The binder covers a patch of strands and adjoining loops on bacterial 5-hydroxyisourate hydrolase, where hydrophobic and aromatic side chains mix with small polar ones. Every structure and binding effect here is computed, not measured.

The target: MSGKLSTHVLDTVHGCPARNMQIDLWAIADDGRKNLLKTLYTNQDGRTDELLLNETEIKAGIYEICFYVSDYFANCGAVLPEPNFLTTVPVRFGIANGSDRYHVPLLVSPWAYSTYRGS

The starting binder, a 64-residue minibinder: MNEYEKIFDELAKEYFGENVDSETARILERLKKIKVLDFEKKKISGKKARKTVKKTFKEFKEML

Predicted structure:
């Protein structure tokens, strides 16, 4: 059994995967300090070519995925107020068992998002 | 219920049926709120709203 952390980003405005969105993965220490683990970009399927955490990297702890939403929509040609309503979208969550699979997708528009623990 | 919500609900029934599991139904309700808010901000036509909801549902099935 191998644990992993993955994501998938859906652009709800265009009804398509969010391609080429920057994603930063942070580890959060007990005192709240953040340590950057990876910076990745979504591929043409709205996923990342490299797992956020693979089986050798994943361990119990608190993490945060930061999605660079405003840059993504600007690159799509969206004309939005400055500053944008959503700038980056941080999603903080816990991994209780490094042997488990974790999937943290994002459904996003310039005005709203939803995330959840996926399958 | 506004026009955008009706469009979404009609297409959700078409794409996912009437007997979706409770977790999927909750996600669909959140997706509805996101899409309708965007439609209202952009004041898009019902025709364009239908088109984008269909595209969104095809992609959402890939996420499930």
């Amino acid at each position: 059994m191998s644990g992993k952390l993955s994501t998938h980003v859906l652009d709800t405005v265009h009804g398509c995967p969010a391609r080429n969105m920057q994603i930063d993965l942070w580890a959060i220490a007990d005192d709240g300090r953040k340590n950057l683990l990876k910076t990745l970009y979504t591929n043409q399927d709205g996923r990342t070519d490299e797992l956020l955490l693979n089986e050798t990297e994943i361990k119990a702890g608190i993490y945060e995925i930061c999605f660079y939403v405003s840059d993504y929509f600007a690159n799509c040609g969206a004309v939005l107020p400055e500053p944008n309503f959503l700038t980056t979208v941080p999603v903080r969550f816990g991994i209780a068992n490094g042997s488990d699979r974790y999937h943290v997708p994002l459904l996003v528009s310039p005005w709203a998002y939803s995330t959840y623990r996926g399958s | 219920m506004n026009e955008y919500e009706k469009i979404f609900d009609e297409l959700a029934k078409e794409y996912f049926g009437e007997n979706v599991d409770s977790e999927t139904a909750r996600i669909l309700e959140r997706l509805k709120k996101i899409k309708v808010l965007d439609f209202e901000k952009k004041k898009i036509s019902g025709k364009k709203a239908r088109k984008t909801v269909k595209k969104t549902f095809k992609e959402f099935k890939e996420m499930l």

The binder's second helix runs past the target's Thr12, Leu107 and Trp111 through Tyr116, and its third crosses the target's His8 through Pro17. Each mutant is built from and compared with the working design, the best so far.

## Leu37Tyr/Phe60Ile

Is Leu37Tyr/Phe60Ile likely to make the binder stickier? No, likely far less sticky. The binder's Leu37 rests against the target's Trp111, while its Phe60 grazes the target's Leu10 and Tyr116. The mutant has no reliable placement, so neither swap can be singled out.

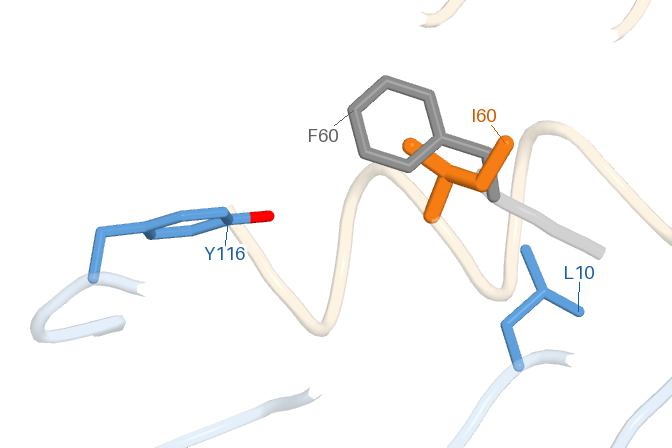
Phe60Ile near the target's Leu10 and Tyr116, with the old side chain gray, the new one orange and target residues blue. Each close-up shows one of several predicted models, with close polar atoms joined by dashes; the text goes by what most predictions agree on, which may be fewer bonds.

## Lys55Arg/Phe60Met

Would Lys55Arg/Phe60Met leave the binder binding any differently? Yes, far more weakly, by prediction. The binder's Lys55 hydrogen-bonds to the target's His14 backbone, as arginine also could. The new contacts are uncertain, but Phe60 is replaced in both mutants so far, so its ring may help support the binder's fold.

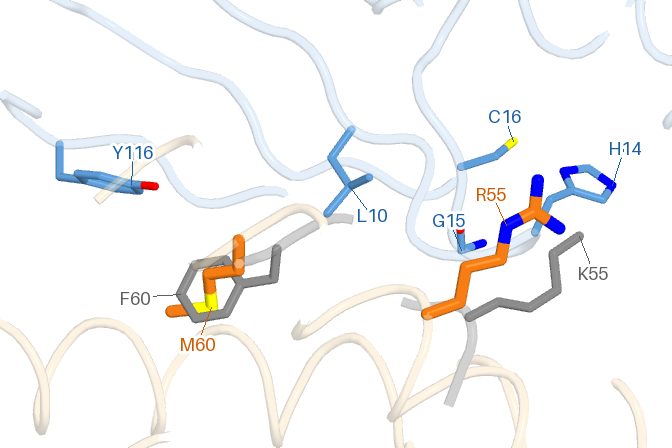
Lys55Arg/Phe60Met near the target's Leu10, His14, Gly15 and Tyr116.

## Arg30Tyr/Asp38Gly

Does Arg30Tyr/Asp38Gly improve binding, or is it a liability? It is predicted to be a large liability. The binder's Arg30 hydrogen-bonds to the target's Ser114, and its Asp38 skims the target's Trp111. No convincing complex emerges, possibly because flexible glycine loosens the helix.

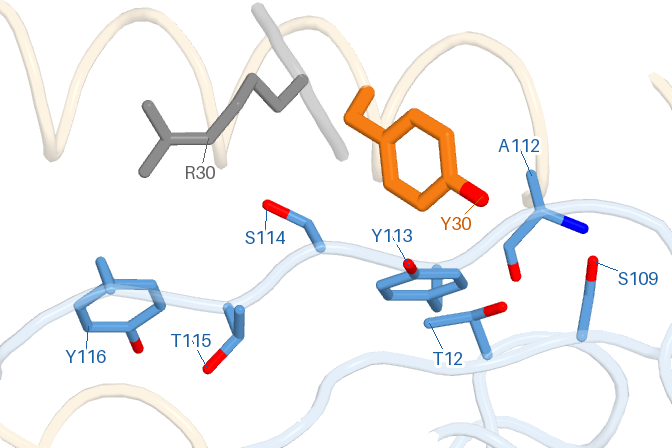
Arg30Tyr beside the target's Ser114, Thr115 and Tyr116.

## Lys42Glu/Lys55Arg

If we order Lys42Glu/Lys55Arg, should we expect better or worse binding? Neither; we expect about the same. Binder position 42 only brushes the target's Val13 with either charge, and Arg55 keeps the hydrogen bond to the target's His14 backbone. This tolerance points to Phe60Met as the likelier cause of the earlier drop.

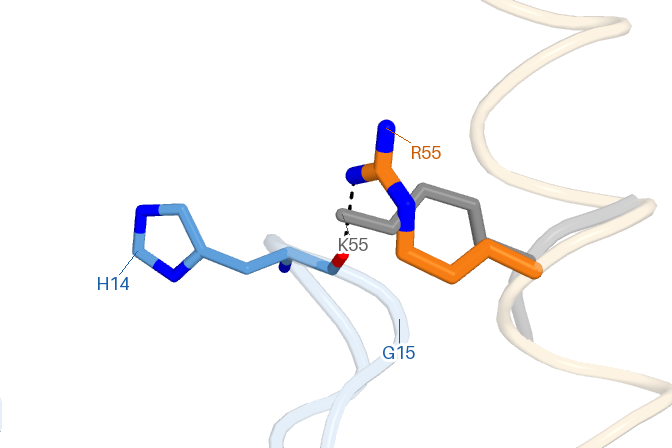
Lys55Arg beside the target's His14 and Gly15.

## Leu37Ala/Lys41Pro

How does binding shift, if at all, with Leu37Ala/Lys41Pro? The prediction shifts downward. Both original side chains lie against the target's Trp111. The mutant's placement is doubtful, but alanine offers that ring less cover, and proline tends to break helices.

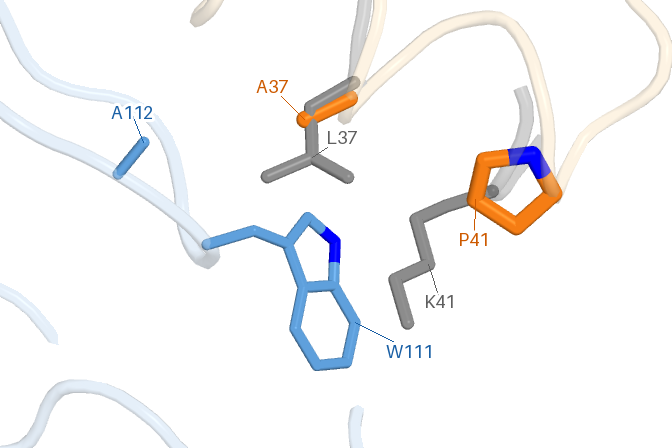
Leu37Ala/Lys41Pro beside the target's Trp111 and Ala112.

## Leu31Val/Ile34Leu/Lys41Met

Is the binder worse after Leu31Val/Ile34Leu/Lys41Met? Yes, it is predicted to bind worse. The binder's Leu31 and Ile34 meet the target's Thr12 and Leu107, with Ile34 also reaching the target's Ala112 through Ser114. Lys41 flanks the target's Trp111. All the replacements are hydrophobic, so shape may matter, though no dependable model shows how.

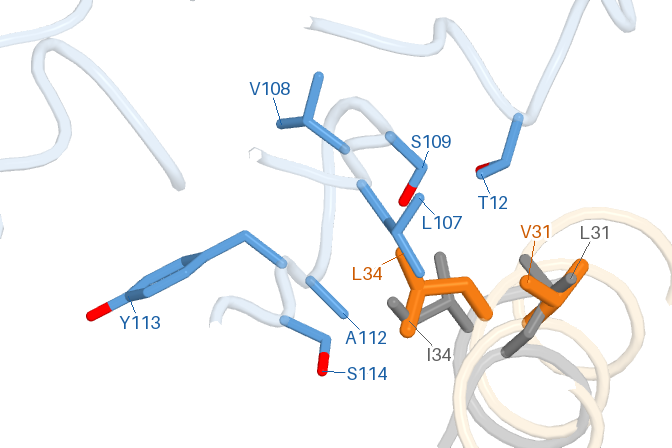
Leu31Val/Ile34Leu near the target's Thr12, Leu107 and Tyr113.

## Leu37Val/Lys41Tyr

Is Leu37Val/Lys41Tyr likely to make the binder stickier? No, likely less sticky. Short, branched valine and a stiff ring may fit the target's Trp111 less well than leucine and flexible lysine do. That remains a guess, because the mutant finds no clear position.

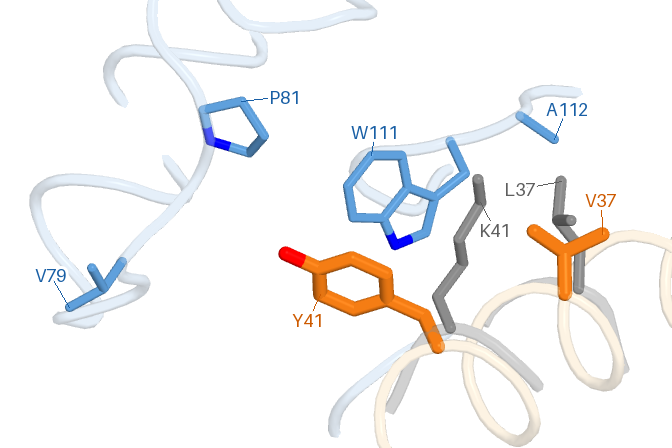
Leu37Val/Lys41Tyr near the target's Trp111, Val79 and Pro81.

## Ile34Lys/Thr56Val

Would Ile34Lys/Thr56Val change how the binder binds? Yes, it is expected to bind far more weakly. The binder's Thr56 makes only glancing contact around the target's Gly15, whereas Ile34 nestles between the target's Thr12, Leu107 and Tyr113. The new arrangement is unresolved, but burying a charge there is probably costly.

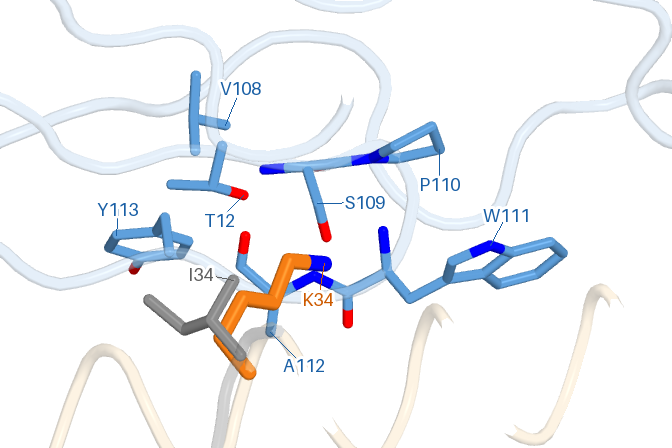
Ile34Lys, laid onto the earlier design's pose, near the target's Thr12, Ala112 and Tyr113.

## Arg30Gln/Asp38Ile/Glu59Arg

Is Arg30Gln/Asp38Ile/Glu59Arg an improvement or a liability? A large liability, as modelled. The original side chains face the target's Ser114, Trp111, and Leu10 with Pro17, respectively. Glu59Arg keeps a charge against a nonpolar patch, but without a trustworthy structure the drop goes unexplained.

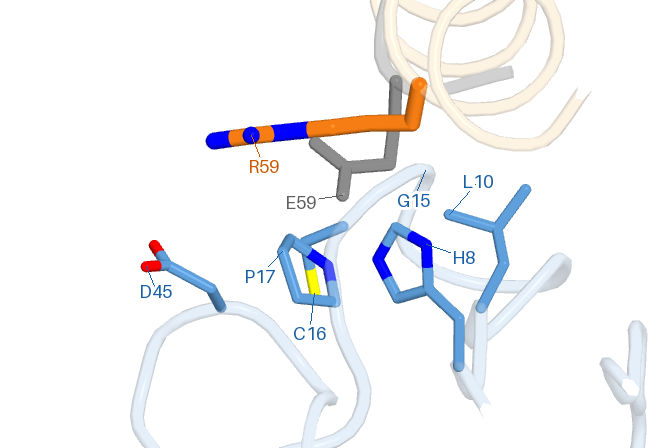
Glu59Arg near the target's Leu10, Pro17 and Asp45.

## Leu31Met/Thr56Ala/Met63Phe

Should we expect better or worse binding from Leu31Met/Thr56Ala/Met63Phe? Worse; predicted binding drops. The binder's Met63 fits among the target's His8, Leu10, Pro105 and Leu107, where a rigid ring may adapt poorly. The mutant's contacts are uncertain, and the other swaps, both near the target's Thr12, could also be responsible.

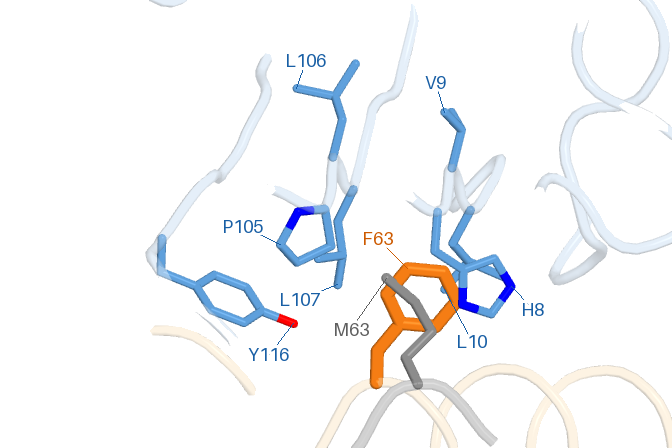
Met63Phe among the target's His8, Leu10, Pro105 and Leu107.

## Asp38Ala/Thr56Ser/Glu59Ile

Which way, if any, does binding shift with Asp38Ala/Thr56Ser/Glu59Ile? The prediction shifts far upward, and this becomes the working design. The binder's Ala38 settles against the target's Trp111, which aspartate only skimmed. Ile59 keeps the target's Leu10 and Pro17 and adds Cys16, while Ser56 stays in light contact. Removing acids from nonpolar surroundings plausibly helps, though no swap is isolated.

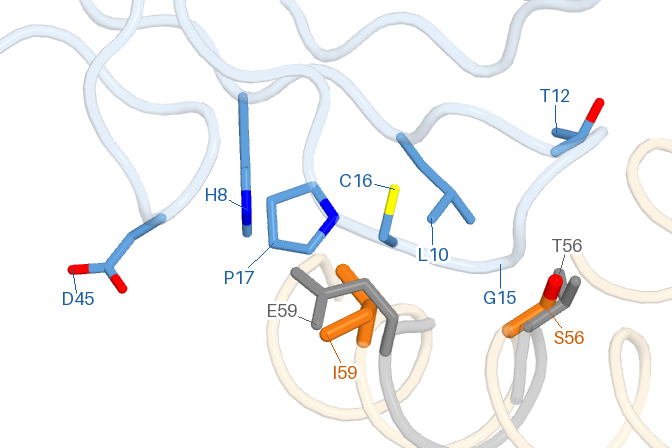
Thr56Ser/Glu59Ile near the target's Leu10, Gly15, Cys16 and Pro17.

## Thr52Ile/Lys55Arg

Is the binder worse after Thr52Ile/Lys55Arg? No, it is predicted to bind about the same, and neither swap is kept. The binder's Ile52 leans on the target's His14 more fully than threonine does, and Arg55 preserves the backbone bond there. Losing the hydrogen bond from the binder's Arg30 to the target's Ser114 may offset any gain.

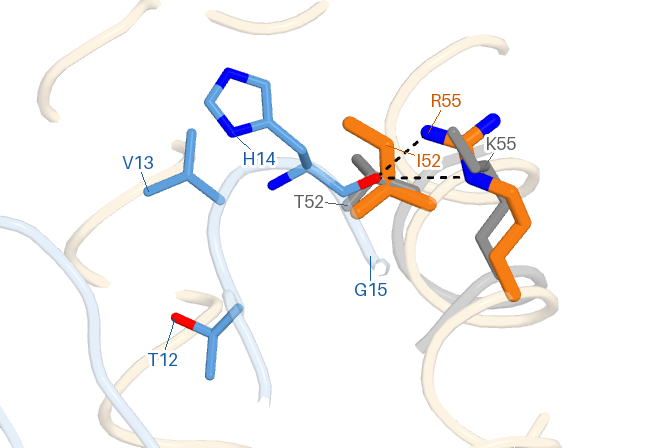
Thr52Ile/Lys55Arg beside the target's Val13, His14 and Gly15.

## Ile34Met/Ala38Tyr

Is Ile34Met/Ala38Tyr likely to make the binder stickier? No, likely far less sticky. The binder's Met34 trades the target's Ser114 for Val108, and Tyr38 reaches the target's Val13 as well as Trp111. Meanwhile the binder's Leu37 loses that tryptophan, suggesting the larger side chains disturb their neighbours.

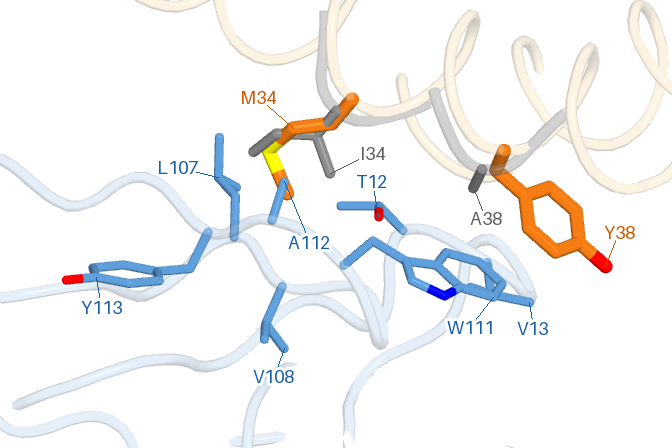
Ile34Met/Ala38Tyr near the target's Val13, Val108 and Trp111.

## Lys42Met/Ile59His

Would Lys42Met/Ile59His leave the binder binding any differently? Yes, more strongly, by prediction, so both swaps join the working design. The binder's Met42 covers the target's Val13 and Trp111 as lysine did, but without a charge. His59 keeps the target's Leu10 and Pro17 while giving up Cys16. The binder's Glu23 also gains a hydrogen bond to the target's Ser119, so the credit is hard to divide.

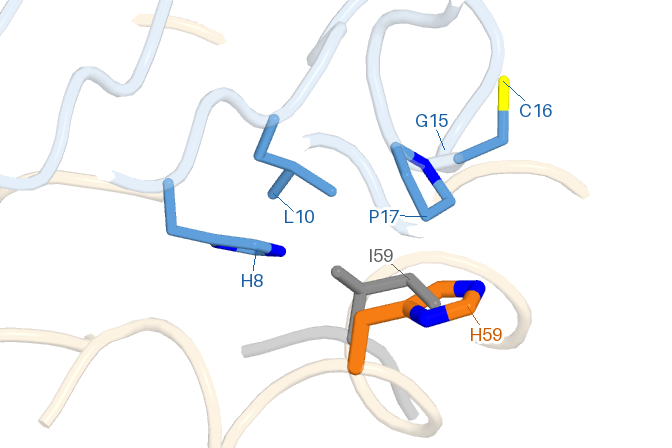
Ile59His beside the target's Leu10, Cys16 and Pro17.

## Ile34Met/Lys55Arg

Does Ile34Met/Lys55Arg help binding, or is it a liability? It is a large predicted liability. Arg55 keeps lysine's contacts and has appeared in neutral mutants, which implicates Met34. Yet methionine retains isoleucine's partners and adds the target's Val108, so contacts alone do not explain the loss. Isoleucine's compact, branched shape may simply fit better.

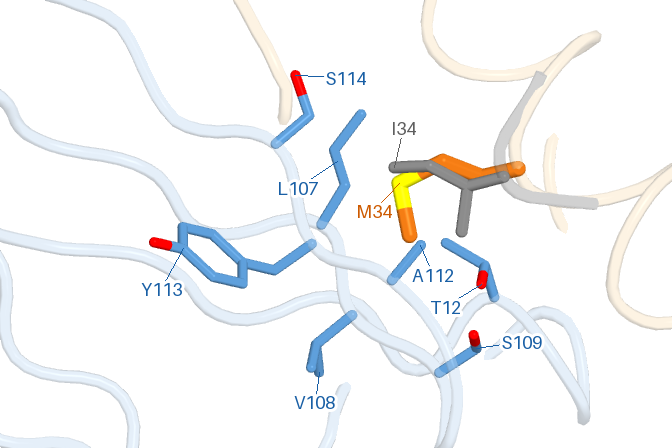
Ile34Met among the target's Thr12, Leu107, Val108 and Tyr113.

## Lys35Gln/Thr52Ile

If we order Lys35Gln/Thr52Ile, should we expect better or worse binding? Better; predicted binding improves, and the working design takes both swaps. The binder's Gln35 keeps the hydrogen bond to the target's Thr12 backbone and now nestles against that residue. Ile52 presses on the target's His14, and the binder's Ser56 gains a backbone hydrogen bond with the target's Gly15. Ile52 brought no gain alongside Arg55, so glutamine may matter more.

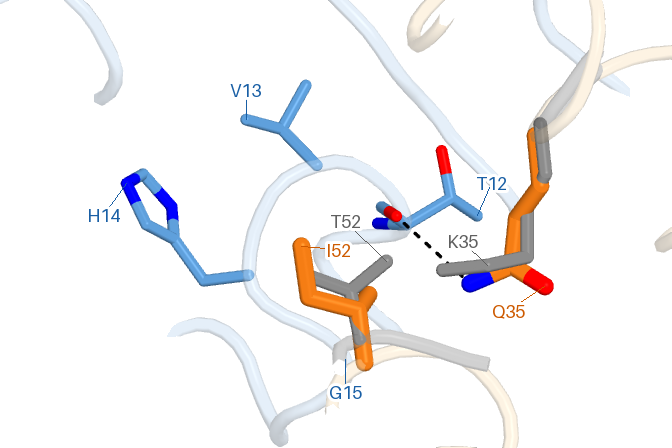
Lys35Gln/Thr52Ile near the target's Thr12, Val13 and His14.

## Arg30Glu/Ile52Thr/Ser56Thr

How does binding shift, if at all, with Arg30Glu/Ile52Thr/Ser56Thr? The prediction essentially doesn't shift, and the working design stays. The binder's Glu30 loses arginine's hydrogen bonds to the target's Ser114 and Thr115, Thr56 loses the backbone bond with the target's Gly15, and Thr52 still meets the target's His14. Those bonds appear dispensable here, unless other changes compensate.

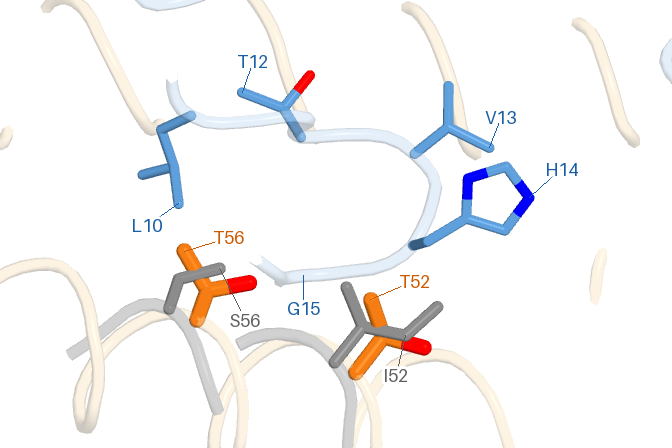
Ile52Thr/Ser56Thr near the target's Leu10, His14 and Gly15.

## What this target wants

The best design carries Lys35Gln/Asp38Ala/Lys42Met/Thr52Ile/Thr56Ser/Glu59His and is predicted to bind far better than the start, with a confidently modelled interface.

Its sequence: MNEYEKIFDELAKEYFGENVDSETARILERLKKIQVLAFEKMKISGKKARKIVKKSFKHFKEML

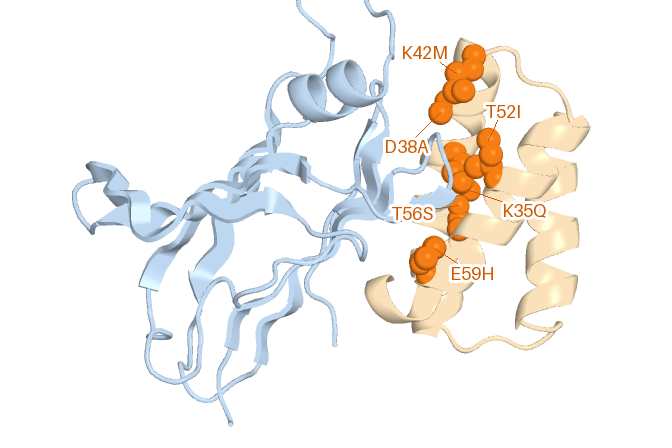
The final complex, with the target pale blue, the binder pale orange and side chains that differ from the start as orange spheres.

The predictions favor isoleucine at binder position 34, between the target's Thr12, Leu107 and Tyr113; every mutant replacing it fares worse. Around the target's Trp111, they favor the binder's Leu37 and Lys41, a small, helix-friendly Ala38 and an uncharged Met42. Beside the target's Thr12, they favor the binder's Leu31 and a neutral hydrogen-bonding side chain such as Gln35.

On the third helix, they favor isoleucine or histidine at 59, facing the target's Pro17, flexible Met63 against the target's Leu10 and Leu107, and keeping Phe60 despite its light contact. Binder positions 30, 52, 55 and 56 look more forgiving.

The predictions argue against charge at binder positions 34 and 59, glycine or proline in the second helix, and bulk at 38. Most of this rests on combined swaps, but throughout, fit appears to count for more than added contacts.